Designing a minibinder against a PadR-family protein

An arginine on a loop of the target offers a binder a positive charge, hydrogen-bond donors and a long side chain to lean against. Beside it runs a helix bearing a tyrosine and several small polar residues. The target is a transcription regulator PadR N-terminal domain-containing protein from Actinomycetes, and our design is a 63-residue minibinder. Every structure and binding outcome here is computed, with nothing measured.

Target: MPTNALANPLVLPILGLLVEQPRHPYAVFAELRRRYEYLRVRNATVYTLLNTLARAGWVEEVEQQTSALSTTEAGRDALAERVATELGSSSLSSDAVFMTALAYIGILAPDDAIDALRARRERIRIEQKLLADTLERVDASQLHMIEAHYYLDRLRHDAAWIERTIDRIRDGSLAWR

Starting binder: MEEVERLSRERLMKILRALAERGYISEMTFRWIRKLSREEIADFVSDALSEYGIEKEFEEYIR

Initially, binder helix 3 rests against target Y47, while helix 4 faces that arginine, R42, and its neighbors. Each mutant is made from, and compared with, the baseline, meaning the best design so far. All changes are in the binder.

With S50→H introduced in helix 4, predicted affinity falls. The serine hydrogen-bonds to target R42, whereas the mutant cannot be placed reliably. A bulkier ring may suit that arginine less well.

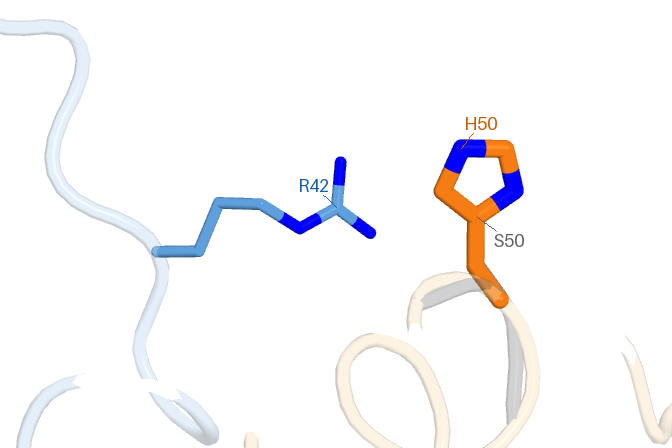
S50→H overlaid on the earlier pose near target R42, with the old side chain gray, the new one orange and the target blue. The close-ups each come from a single predicted structure, whose polar contacts are dashed; the text counts only contacts that most of the models share.

If you make D47→N/E51→K in helix 4, predicted binding stays about level. Both acids originally form salt bridges with target R42. The mutant docks elsewhere, with N47 hydrogen-bonding to target D133 and K51 lying against target K129 and L130. A tie at another site does not show that the acids are dispensable, and the baseline stands.

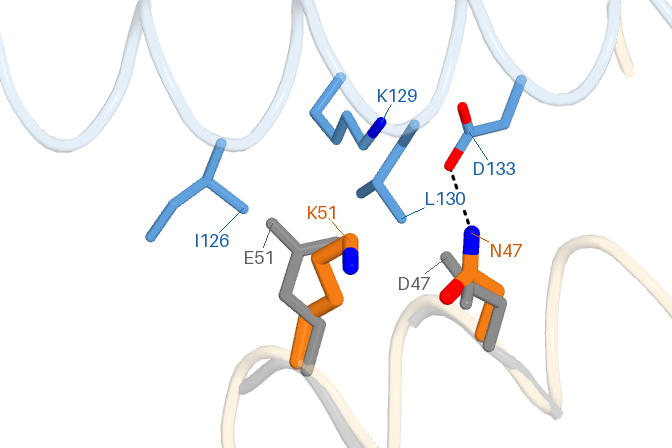
D47→N/E51→K near target K129, L130 and D133, with the old binder overlaid on the new pose.

Note that T29→I, in helix 3, leaves predicted affinity much as it is. The threonine touches target Y47, but the binder relocates and the isoleucine meets target E127 and Y151. The baseline is unchanged.

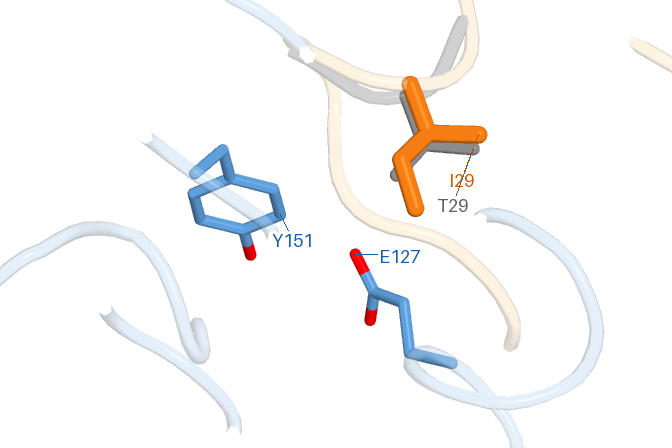
T29→I near target E127 and Y151, with the old binder overlaid on the new pose.

Looking at D47→M, the computed verdict is neutral. The aspartate pairs with target R42 and hydrogen-bonds to the backbone of target N43 and A44. The largely nonpolar methionine instead lies against target D133 and R137 in a different pose, and it is not kept.

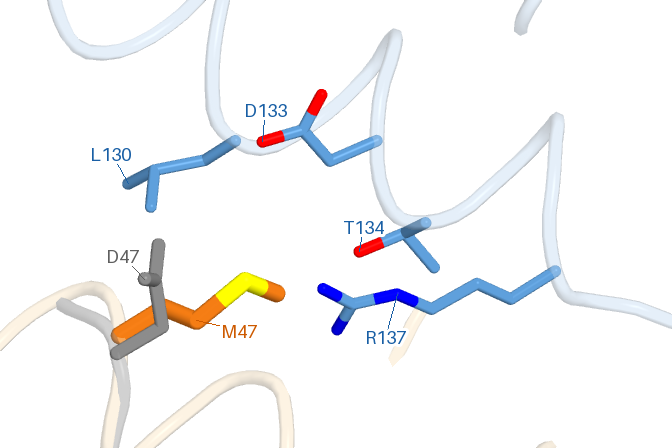
D47→M near target D133 and R137, with the old binder overlaid on the new pose.

S50→D is flagged as a possible gain in predicted affinity. The hydrogen bond to target R42 becomes a salt bridge, so charge complementarity is the likely benefit. This mutant becomes the baseline.

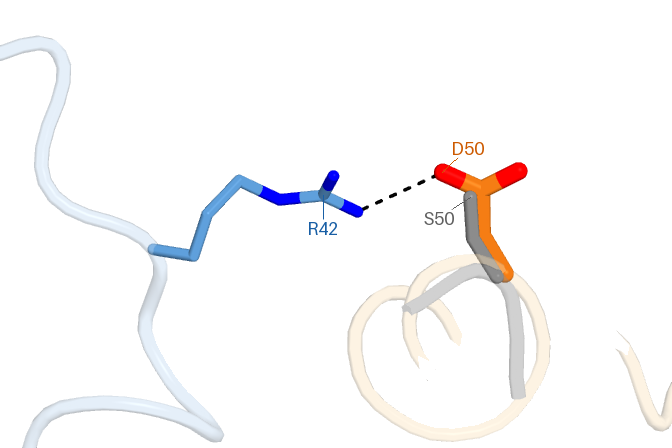
S50→D beside target R42.

Per the model, L36→R probably impairs recognition severely. The leucine, in the loop between helices 3 and 4, nestles against target H24 and Y26. With arginine, no dependable pose emerges, suggesting that these rings prefer a nonpolar partner.

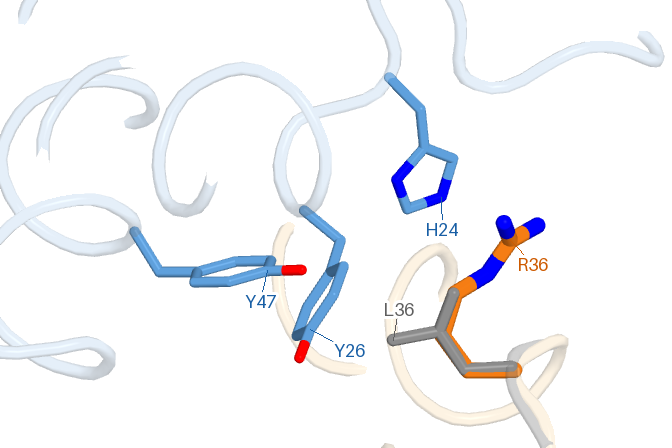
L36→R overlaid on the earlier pose near target H24, Y26 and Y47.

With L36→F/E51→D introduced, modelled affinity drops. One change enlarges the residue facing target H24 and Y26, and the other shortens the acid reaching target R42 and T45. Crowding or lost reach could be responsible, but the pose is uncertain and neither change is isolated.

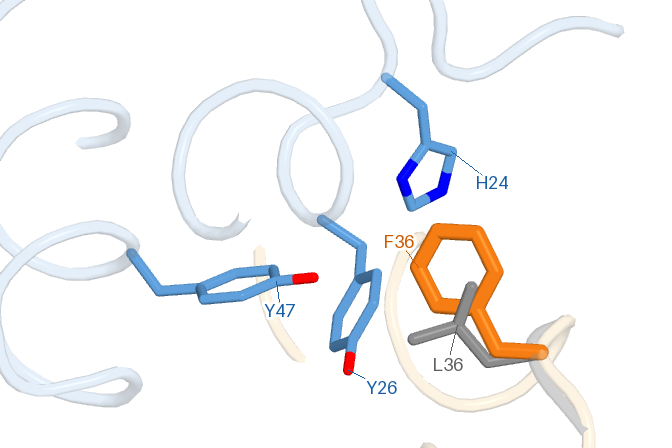
L36→F overlaid on the earlier pose near target H24, Y26 and Y47.

If you make D47→S, predicted binding goes up sharply. Serine gives up the salt bridge to target R42 but keeps the hydrogen bonds to the backbone of target N43 and A44. Meanwhile, binder E51 gains hydrogen bonds to the backbone of target A44 and T45, and binder T29 gains one to target N51. A smaller polar residue may let the helices seat better, outweighing the lost charge pair. S47 joins the baseline.

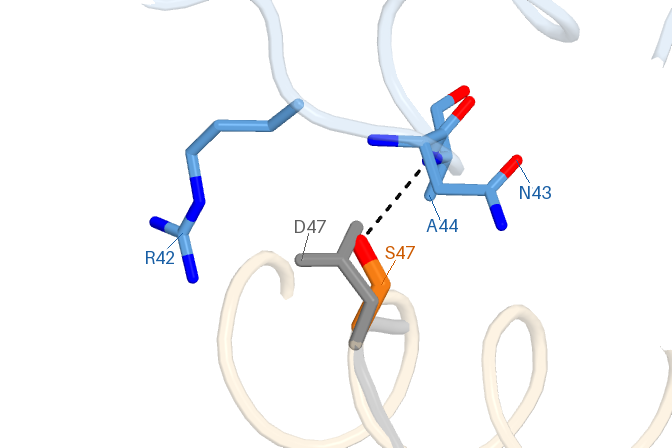
D47→S beside target R42, N43 and A44.

Note that M28→R/T29→I, in helix 3, improves predicted affinity. R28 keeps methionine's contact with target A54 and adds a hydrogen bond to target N51. I29 loses threonine's hydrogen bond to that asparagine but rests against both it and target Y47. The pair may divide the polar and packing work better. The earlier T29→I mutant had another background and pose, so it cannot settle the credit. Both changes carry forward.

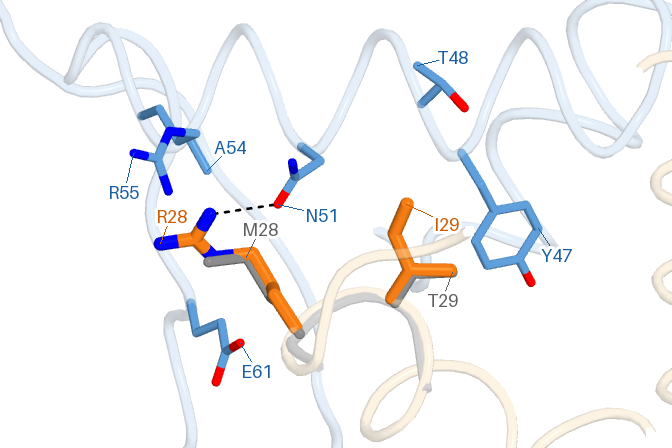
M28→R/T29→I near target Y47, N51 and A54.

Looking at Y52→F in helix 4, the predicted effect is neutral. The ring still touches target A44, while the hydrogen bond to target T48 goes with the hydroxyl. That bond seems to add little, though the baseline keeps tyrosine.

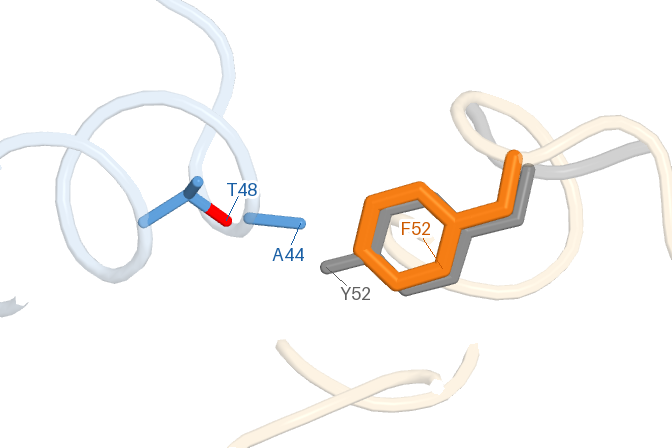
Y52→F beside target A44 and T48.

D50→Y is flagged as a possible loss of computed affinity. Tyrosine leans on target R42 where aspartate makes a salt bridge. Together with the serine and histidine results, this suggests that negative charge serves better here than bulk.

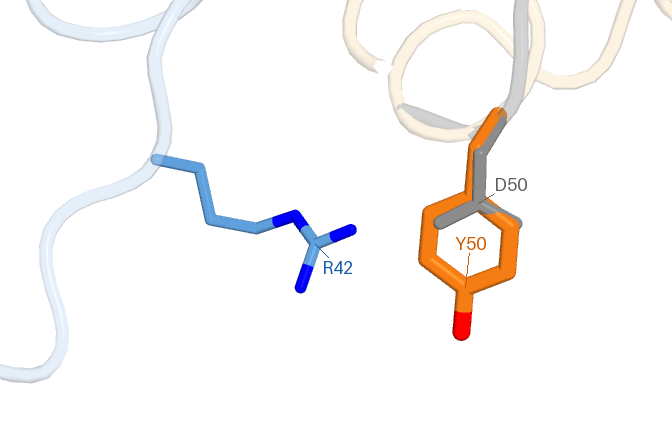
D50→Y beside target R42.

Per the model, I33→V in helix 3 probably leaves recognition intact. The smaller valine still reaches target Y47, although binder Y52 loses touch with target A44. The trim appears tolerated but is not adopted.

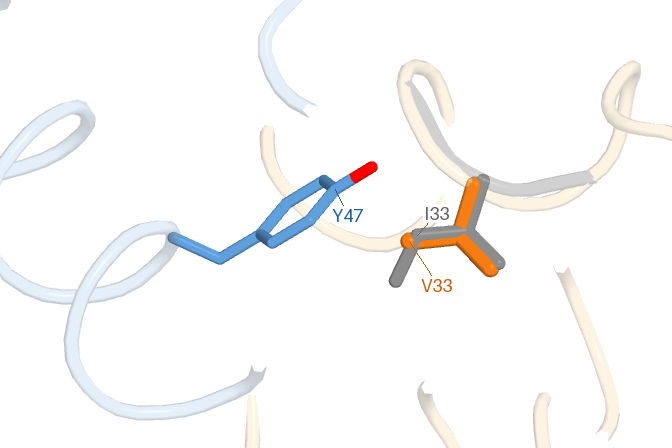
I33→V beside target Y47.

With F44→I/E51→K introduced in helix 4, expected affinity falls steeply, and the mutant has no trustworthy placement. In the baseline, F44 covers target N43, A44 and Y47, while E51 bonds to target R42, A44 and T45. Losing the ring, reversing the charge beside an arginine, or both could explain the fall.

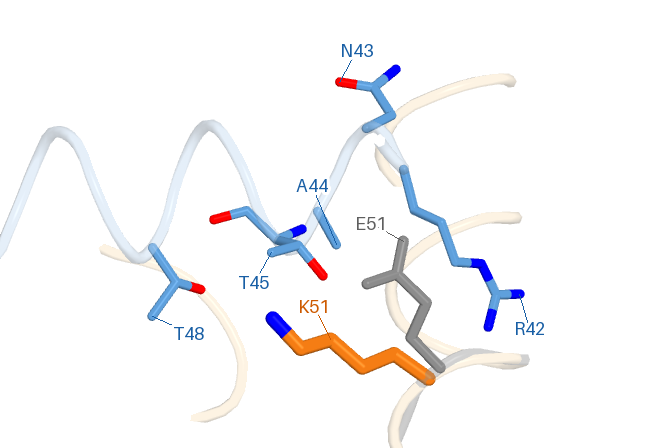
E51→K overlaid on the earlier pose near target R42, A44 and T45.

If you make S47→R, predicted binding goes far down. Serine's bonds to the backbone of target N43 and A44 disappear as the binder moves. Arginine instead hydrogen-bonds to target T134 and the backbone of target L130, close to the like charge of target R137. A long cation probably fits poorly in the original spot beside target R42.

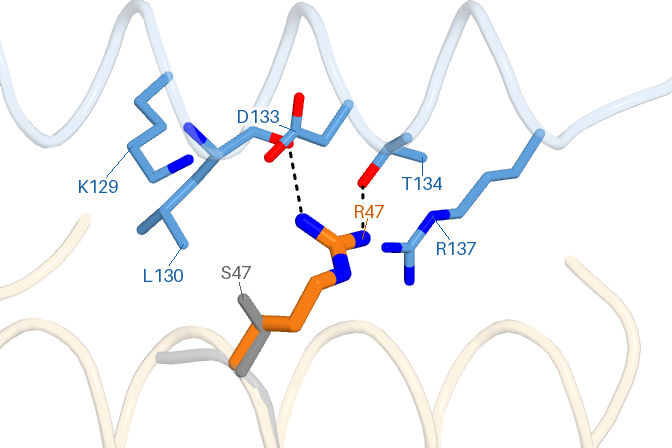
S47→R near target L130, T134 and R137, with the old binder overlaid on the new pose.

Note that R31→V, in helix 3, greatly weakens predicted affinity. In the baseline, R31 forms a salt bridge with target E61 on a strand. The short, uncharged valine makes no lasting target contact, and binder Y52 also loses its hydrogen bond to target T48. Since Y52→F sheds that bond with little effect, the salt bridge is the likelier cause.

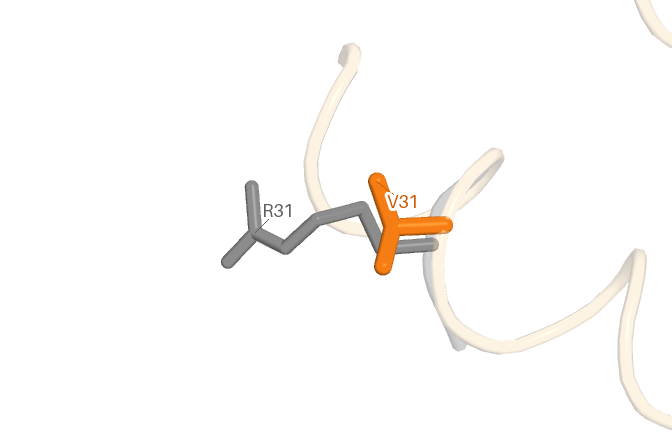
R31→V with the old binder overlaid on the new pose and no target residue close enough to draw.

Looking at Y52→F/E60→G, the modelled verdict is neutral. F52 again touches target A44 without bonding to target T48. Position 60, in helix 5, has no persistent target contact before or after. Neither change is kept.

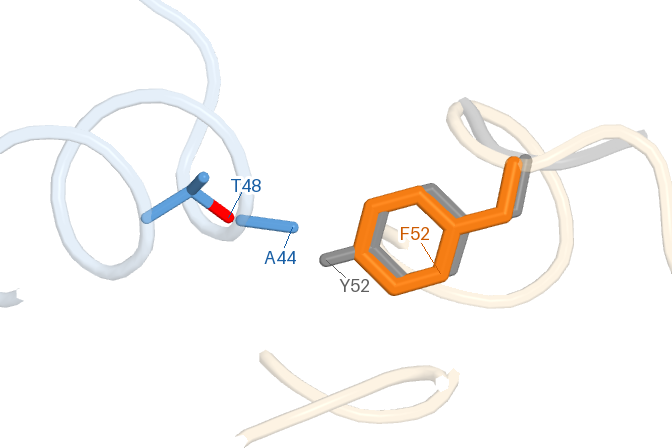
Y52→F near target A44 and T48.

E40→F, in helix 4, is flagged for a large predicted loss of affinity. Glutamate lies against target Y26, but the mutant shifts, putting phenylalanine against target R137 and V138. The contacts do not explain why it moves.

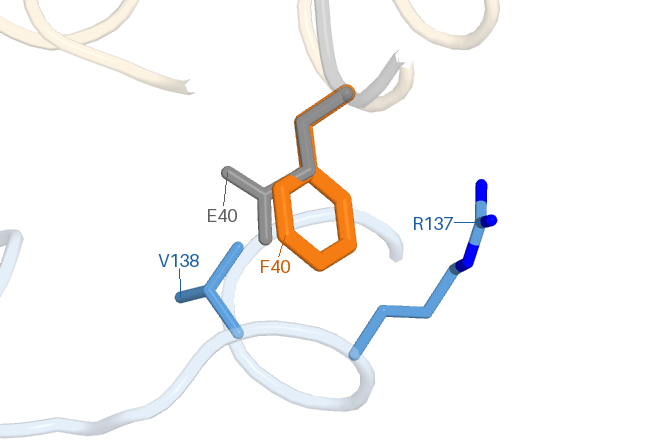
E40→F near target R137 and V138, with the old binder overlaid on the new pose.

The best design overall carries M28→R/T29→I/D47→S/S50→D. It is predicted to bind far better than the start, and its interface is modelled with confidence.

Final binder: MEEVERLSRERLMKILRALAERGYISERIFRWIRKLSREEIADFVSSALDEYGIEKEFEEYIR

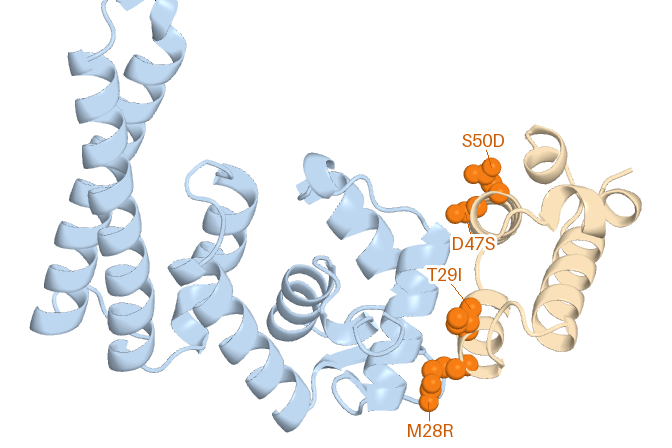
The final complex, with the target pale blue, the binder pale orange and the side chains of M28→R/T29→I/D47→S/S50→D as orange spheres.

Around target R42, the predictions favor an acid at binder position 50 and a small hydrogen-bonding serine at 47. Binder E51 ties this region together, although it is never changed alone. On helix 3, they favor arginine at 31 opposite target E61, and the pair R28 and I29 against target N51. Binder W32, never varied, spans target P25, Y47, L50 and L69, while binder I33, L36 and F44 supply further nonpolar packing.

The predictions leave room in the binder for valine at 33 or phenylalanine at 52. They argue against arginine at 36 or 47, rings at 40 or 50, valine at 31, and the pairs L36→F/E51→D and F44→I/E51→K. What they favor overall is a nonpolar center over target Y47, flanked by acids facing target R42 and a positive charge facing target E61.